Substitutions in an antibody Fv against a bacterial mRNA interferase

Target, a bacterial mRNA interferase: MKSADIYWVNLDPTIGDEIKKKRPVVILNEGHQKHLKLAIVVPITSWRSKLEENPFFVTLEPSQANRLTKKSLIDCFQVRAVSHHRFLEKLGQITEKQMDLIKKSLSLILDIDPEDCE

Starting Fv, with heavy chain (HC) and light chain (LC) each numbered sequentially: VH: EVQLVESGGDLVKPGGSLKLSCAASGFTFSDYWMSWVRQTPDKRLEWVATIDDDDDEKYYPDTVKGRFTISRDNAKNTLYLQMSSLKSEDTAMYYCTRDPDYDDEDGQLKEYWGQGTSVTVSS VL: NIMMTQSPSSLAVSAGEKVTMNCKSSQSVDNSEDSTNMIAWYQQKPGQSPKLLIYWIDLRLSGVPDRFTGSGSGTDFTLTISSVQTEDLAVYYCHQRDSDYIHTFGGGTKLEIK

Backbone model:
Amino acid sequence: MKSADIYWVNLDPTIGDEIKKKRPVVILNEGHQKHLKLAIVVPITSWRSKLEENPFFVTLEPSQANRLTKKSLIDCFQVRAVSHHRFLEKLGQITEKQMDLIKKSLSLILDIDPEDCE
Amino acid sequence: EVQLVESGGDLVKPGGSLKLSCAASGFTFSDYWMSWVRQTPDKRLEWVATIDDDDDEKYYPDTVKGRFTISRDNAKNTLYLQMSSLKSEDTAMYYCTRDPDYDDEDGQLKEYWGQGTSVTVSS
Amino acid sequence: NIMMTQSPSSLAVSAGEKVTMNCKSSQSVDNSEDSTNMIAWYQQKPGQSPKLLIYWIDLRLSGVPDRFTGSGSGTDFTLTISSVQTEDLAVYYCHQRDSDYIHTFGGGTKLEIK
Repeated sequence: MKSADIYWVNLDPTIGDEIKKKRPVVILNEGHQKHLKLAIVVPITSWRSKLEENPFFVTLEPSQANRLTKKSLIDCFQVRAVSHHRFLEKLGQITEKQMDLIKKSLSLILDIDPEDCE
Repeated sequence: EVQLVESGGDLVKPGGSLKLSCAASGFTFSDYWMSWVRQTPDKRLEWVATIDDDDDEKYYPDTVKGRFTISRDNAKNTLYLQMSSLKSEDTAMYYCTRDPDYDDEDGQLKEYWGQGTSVTVSS
Repeated sequence: NIMMTQSPSSLAVSAGEKVTMNCKSSQSVDNSEDSTNMIAWYQQKPGQSPKLLIYWIDLRLSGVPDRFTGSGSGTDFTLTISSVQTEDLAVYYCHQRDSDYIHTFGGGTKLEIK
């Protein structure tokens, strides 16, 4: 598994409003440390028109590359570390442009000013 | 349990009008794009209409465009198909469908179809 | 609009035999990563509503047996059943959805078990 891949993962168990169930996720970081079997991911949910202008979500159109069945959202607010044991099957992958949109959304969520990182 | 129950099918004369309904339960209806698909007596499948989650974007094939209108009432969990200027070739079983989704239980992708409602256009 | 033409219209085989059925699109469906044309296969058993089996040419839905295999590119697509079971008696439809969300179905292939 690699950064930008989409995998089916089991997110259960969870508590409260944590996003749950088996669902596709985008891998942001597959884990670079040999001793930690963790990945950083953002989950995929159904597209909802009321969320179209919400900057914490990234819209994905279905394509041959991502193999999604329908118009979907990446819920960047639900970013989390997950064990490699939670991963099931590879579904597809996102583009570099889509990854850039996710990183922009995460910067807003984490209150990171891109100009301060230069 | 996801359920889709179509109703409103009838015998109508050519040029007539009919409104179909699809009652949805067992899922958050307002999250889903919905479609109508029909099966003609010779068993051919024809897509009829698709609607987004908010009664906004609507898609039709040329064969029904201008004659059929898909709509939804998210407060009533109901999908509609308003048919007008009906022709004999509109005779079919009309199915309400819900797309596979990533929020369905246990992560299984499943496309749901109702049982259908029969429309006959005949003199 | 993209038209889908299936062949044969019907066939009969014995249980355990391999079956291949074909679907041809009126326009090329590109296999590039930018492609938005989804090729799918549906199964309709007697007295039942159609059921989606395969989408994006070769991706089986959960619970679909691995004896069902989709393949193809360009204008030519196939559904193969490697060892037909008696419960596979059905009509099989190919389908496409394009970037404008227009859906078209093939005319179907009826599979009978001798």

Every structure and binding outcome here was predicted by computation rather than measured.

1. The first trial combined LC D58E and LC L59E in CDR-L2, and the predicted interaction lost strength against the starting design, which remained the baseline. LC D58 had formed a salt bridge with target R67 while LC L59 lay against the same arginine. Afterwards LC E59 kept that packing and took over the bridge, leaving LC E58 only grazing R67. The extra acid thus relocated an existing ion pair, perhaps paying a desolvation cost for little return.

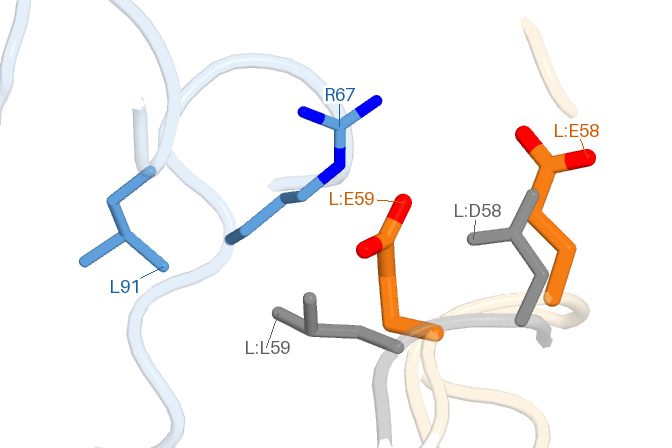
LC D58E and LC L59E beside target R67 and L91, with old side chains in gray, new ones in orange and target residues in blue. Throughout, dashed lines are the polar contacts of just the one model drawn; the text follows the consensus of the predictions, so the two can differ.

2. With HC E57L in CDR-H2, computed affinity stayed about level, and the baseline was kept. Neither glutamate nor leucine made a lasting contact with the target, so the added hydrophobic surface apparently had nothing to cover. Nearby, HC D53 stopped packing against target S49, to little apparent effect.

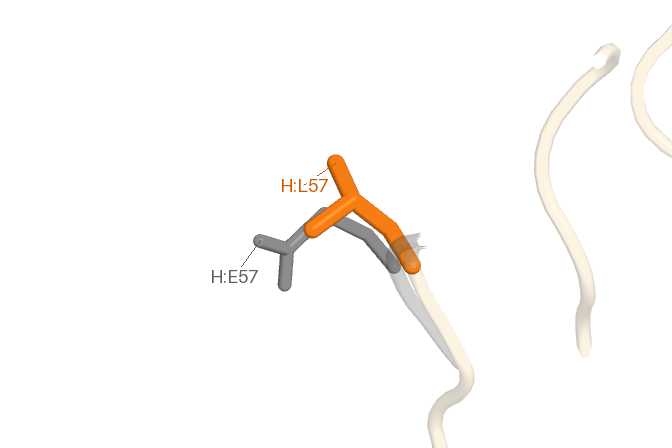
HC E57L, with no target residue near enough to be drawn.

3. The variant with HC D55G in CDR-H2 and LC S35N in CDR-L1 was predicted to bind more strongly and became the baseline. LC N35 preserved the serine's backbone-to-backbone hydrogen bond with target Q64, and its longer amide side chain added packing and hydrogen bonding to that glutamine. HC position 55 had no stable target contact before or after, but its surroundings rearranged: the salt bridge to target R48 passed from HC D31 to HC D53, while HC D31 and HC W33 picked up target K70. Either the amide or a more flexible CDR-H2 could have been responsible.

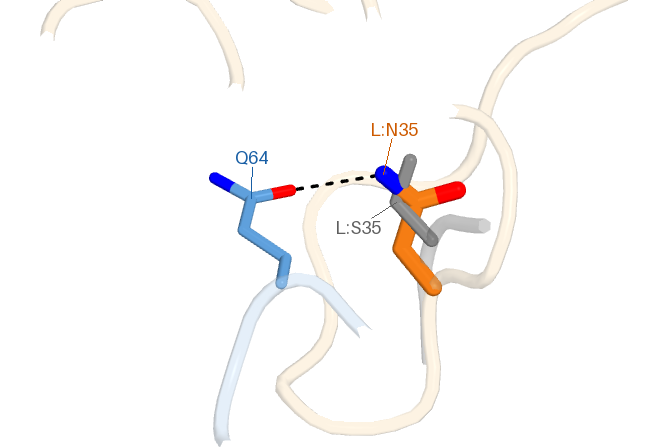
LC S35N beside target Q64.

4. With HC D53E in CDR-H2 and LC Y101V in CDR-L3, the modelled Fv engaged the target far less strongly than the baseline did, and both were dropped. HC D53 had paired with target R48 and K70, whereas the longer glutamate held only K70. LC Y101 had rested against target P62 and hydrogen-bonded to target E61 and the K71 backbone. Valine, short and without a hydroxyl, kept none of this. Both sites gave up contacts, so the loss could not be assigned to either alone.

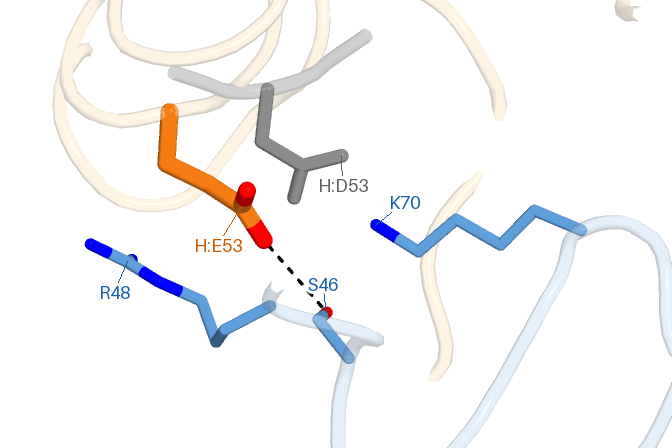
HC D53E with target S46, R48 and K70.

5. Carrying HC G107F in CDR-H3, the Fv was predicted to bind better than the baseline and replaced it. Glycine had only brushed target W8, but the phenyl ring lay across W8, K22, L88 and E89 on the target's strands. A tryptophan, a leucine and the aliphatic stems of charged residues make a good bed for an aromatic ring, and burying that surface probably explained the gain. Elsewhere HC D54 acquired a salt bridge to target R48, and HC D104 lost one to target K21.

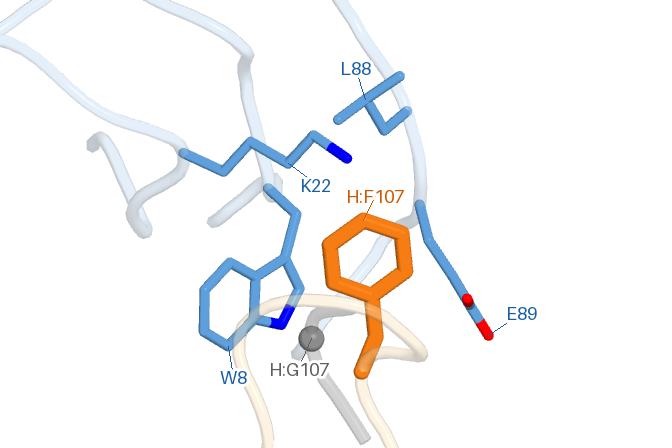
HC G107F with target W8, K22, L88 and E89.

6. The pairing of HC F107Y with LC R97N in CDR-L3 was computed to lower affinity sharply, and the baseline stood. Tyrosine still covered target W8, K22 and L88, though no longer E89. LC R97 had hydrogen-bonded to the backbone of target T69, which the shorter asparagine failed to reach. The whole Fv also shifted, breaking the salt bridges from HC D53 and HC D54 to target R48, which went to HC D31. The lost backbone anchor, the added hydroxyl or both may have been at fault.

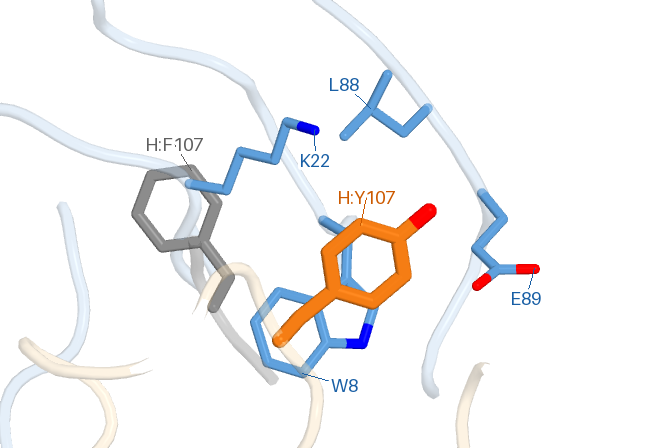
HC F107Y with target W8, K22, L88 and E89, the previous binder superposed on the new pose.

7. With LC I57Y in CDR-L2, the modelled interaction weakened against the baseline, and isoleucine was retained. Tyrosine packed against target Q64, which isoleucine had scarcely reached. However, the pose moved: HC W33 left target K70, and HC D31 again took target R48 from HC D53 and HC D54. Accommodating the bulky ring on the LC side plausibly cost more on the HC side than the new contact was worth.

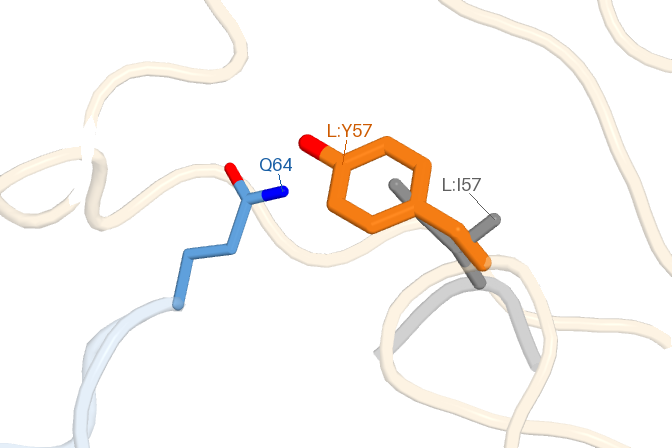
LC I57Y beside target Q64, the previous binder superposed on the new pose.

8. For HC D101K with HC F107K, both in CDR-H3, predicted affinity fell far below the baseline, and neither was kept. HC D101 had packed against target K70 and formed a salt bridge with it, so the substitution put like charges side by side. HC K107 still lay along target W8, L88 and E89 but lost K22. Repulsion at one site and loss of the flat aromatic face at the other were both likely contributors. LC Y101 also let go of target E61 and P62.

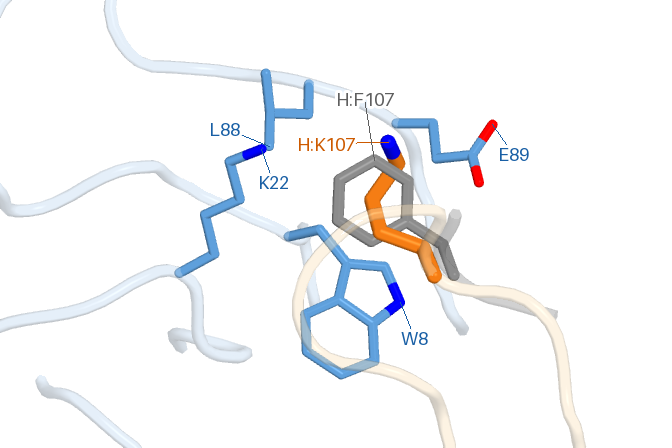
HC F107K with target W8, K22, L88 and E89.

9. The variant with HC D56L in CDR-H2 and LC R97K was expected to bind less strongly than the baseline and was set aside. Leucine could not replace the aspartate's hydrogen bond to target S49 and found no other partner. Lysine did preserve the arginine's bond to the target T69 backbone. Even so, the Fv moved, with HC W33 going from target K70 to W47 and the CDR-H2 salt bridges to target R48 opening. Losing the S49 bond may have loosened that loop, although an effect of the lysine could not be excluded.

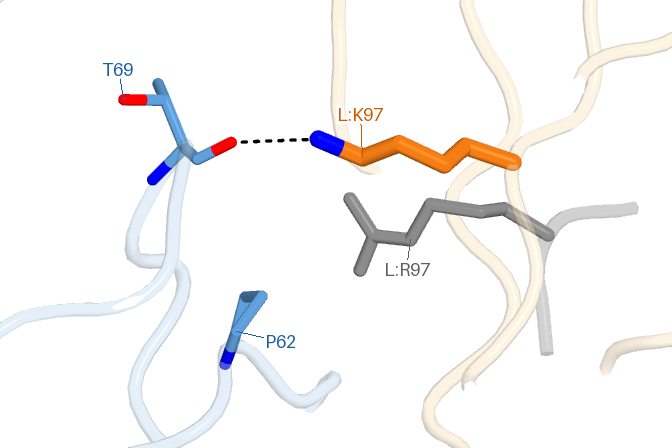
LC R97K with target P62 and T69.

10. With HC D53N and HC E57L together in CDR-H2, the modelled Fv engaged the target more strongly than the baseline did, and both were carried forward. Asparagine gave up the aspartate's salt bridge to target R48 and only skimmed target S46, R48 and K70. HC E57 by now lay against target W47, as it had not in trial 2, and leucine kept that contact. HC D56 also gained packing against target S49. The contacts did not readily explain the gain. Leucine may have suited the indole better, or this very acidic loop may have benefited from shedding charge, but neither substitution was tested alone on this baseline.

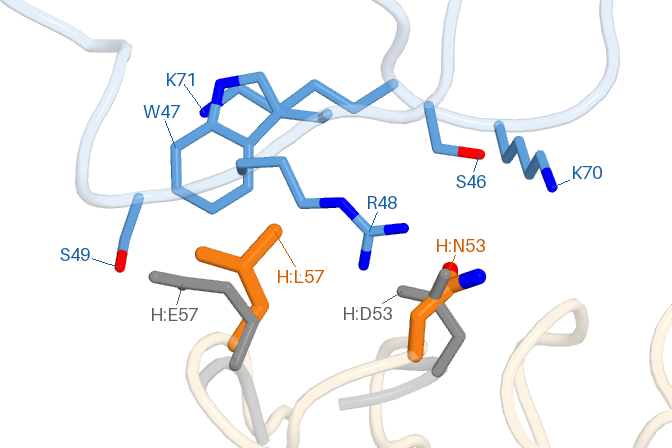
HC D53N and HC E57L with target S46, W47, R48, S49, K70 and K71.

11. Carrying HC D101M and LC Y101F, the Fv was predicted to bind far worse than the baseline, which stayed in place. Methionine lost both the salt bridge and the packing with target K70. Phenylalanine kept its ring against target P62 but, lacking the hydroxyl, made no hydrogen bonds to target E61 or the K71 backbone. Each substitution removed a polar group that had a partner, and their separate costs were unresolved.

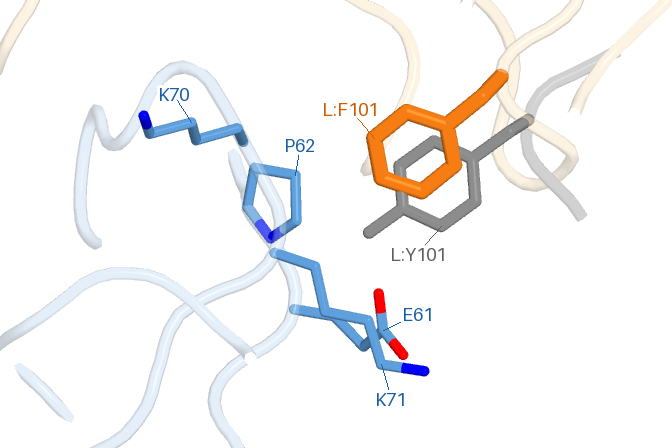
LC Y101F with target E61, P62, K70 and K71.

12. HC D56E was computed to leave affinity about unchanged, and the baseline kept its aspartate. HC D56 had hydrogen-bonded to target S49 and packed against it. Glutamate retained the hydrogen bond and exchanged the packing for a bond to the serine's backbone. This target loop apparently accepted a carboxylate at either length.

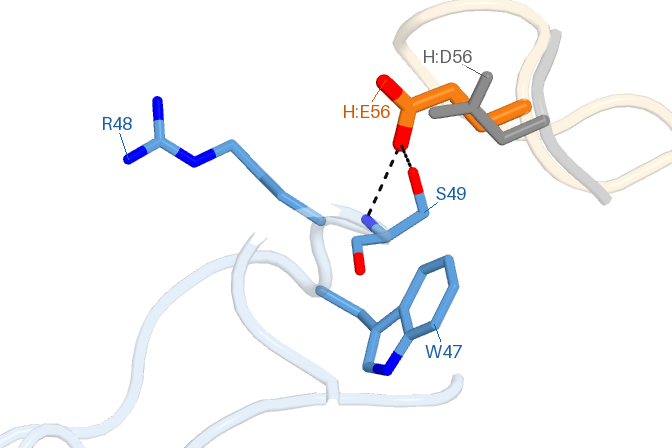
HC D56E with target W47, R48 and S49.

13. With LC Y101Q alone, the predicted interaction lost a great deal of strength against the baseline, and tyrosine stayed. Glutamine made only glancing contact with target E61, and the tyrosine's packing against target P62 and its hydrogen bonds were gone. CDR-H3 rearranged too, with HC P100 and HC Y102 losing hydrogen bonds to target T69 and R67, respectively. This trial isolated the position and suggested that polarity was not enough without a rigid ring to cover the proline and place the hydroxyl.

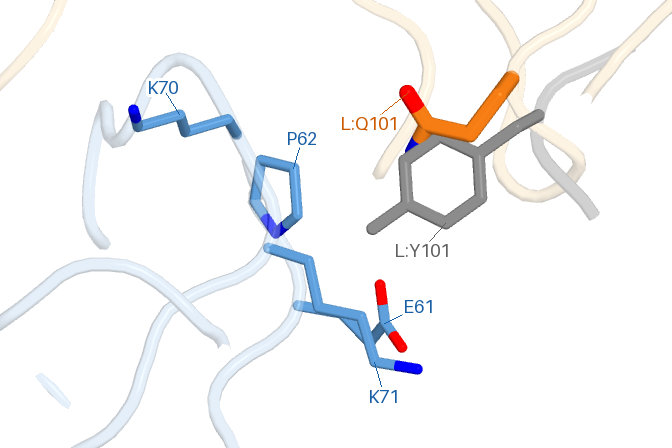
LC Y101Q with target E61, P62, K70 and K71.

14. For HC D52N in CDR-H2 with LC Y101R, computed affinity fell steeply relative to the baseline, and neither was adopted. HC position 52 stayed at the fringe of target W47 with either side chain. Arginine formed a salt bridge with target E61 but gave up target P62 and the K71 backbone. Given trial 13, removing the tyrosine was the likelier cause, with the new ion pair apparently a poor replacement.

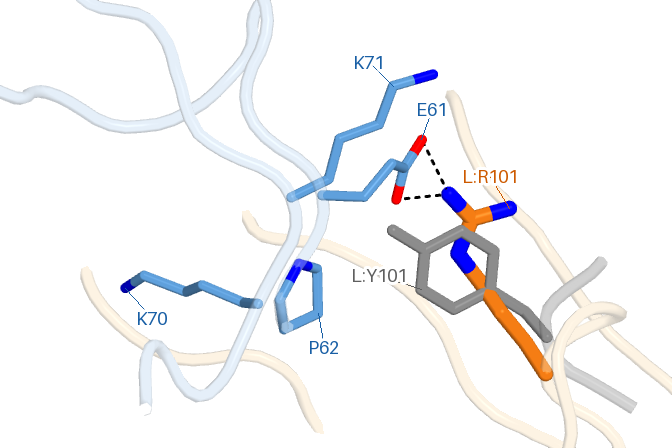
LC Y101R with target E61, P62, K70 and K71.

The best design was the one from trial 10, carrying HC D53N, HC D55G, HC E57L, HC G107F and LC S35N. It was predicted to bind far better than the starting Fv, and its interface was modelled with confidence.

Final sequence: VH: EVQLVESGGDLVKPGGSLKLSCAASGFTFSDYWMSWVRQTPDKRLEWVATIDNDGDLKYYPDTVKGRFTISRDNAKNTLYLQMSSLKSEDTAMYYCTRDPDYDDEDFQLKEYWGQGTSVTVSS VL: NIMMTQSPSSLAVSAGEKVTMNCKSSQSVDNSEDNTNMIAWYQQKPGQSPKLLIYWIDLRLSGVPDRFTGSGSGTDFTLTISSVQTEDLAVYYCHQRDSDYIHTFGGGTKLEIK

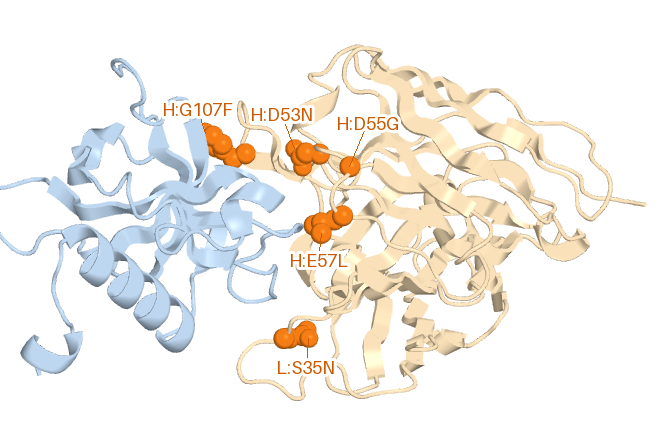
The whole final complex, with the target in pale blue, the binder in pale orange and the side chains that differ from the start as orange spheres.

Overall, the predictions favored aromatic packing supported by well-placed polar groups. The clearest preferences, each isolated by a single substitution, were phenylalanine at HC 107, over target W8, K22, L88 and E89, and tyrosine at LC 101, against target E61, P62 and K71. Paired substitutions pointed less firmly to aspartate at HC 101 facing target K70, asparagine at LC 35 on target Q64, and arginine at LC 97 reaching the target T69 backbone. HC W33, HC Y102 and LC W56 also carried the interface, chiefly along the target loop from P62 to K71, but were never varied. In CDR-H2, the favored design was less acidic and set HC L57 against target W47, while keeping carboxylates at HC 54 for target R48 and HC 56 for target S49.

The predictions disfavored every variant that replaced LC Y101 or HC D101, including one that put a positive charge beside target K70. They also went against glutamates at both LC 58 and LC 59, and against a bulky ring at LC 57, where a new local contact came with a shift of the whole Fv.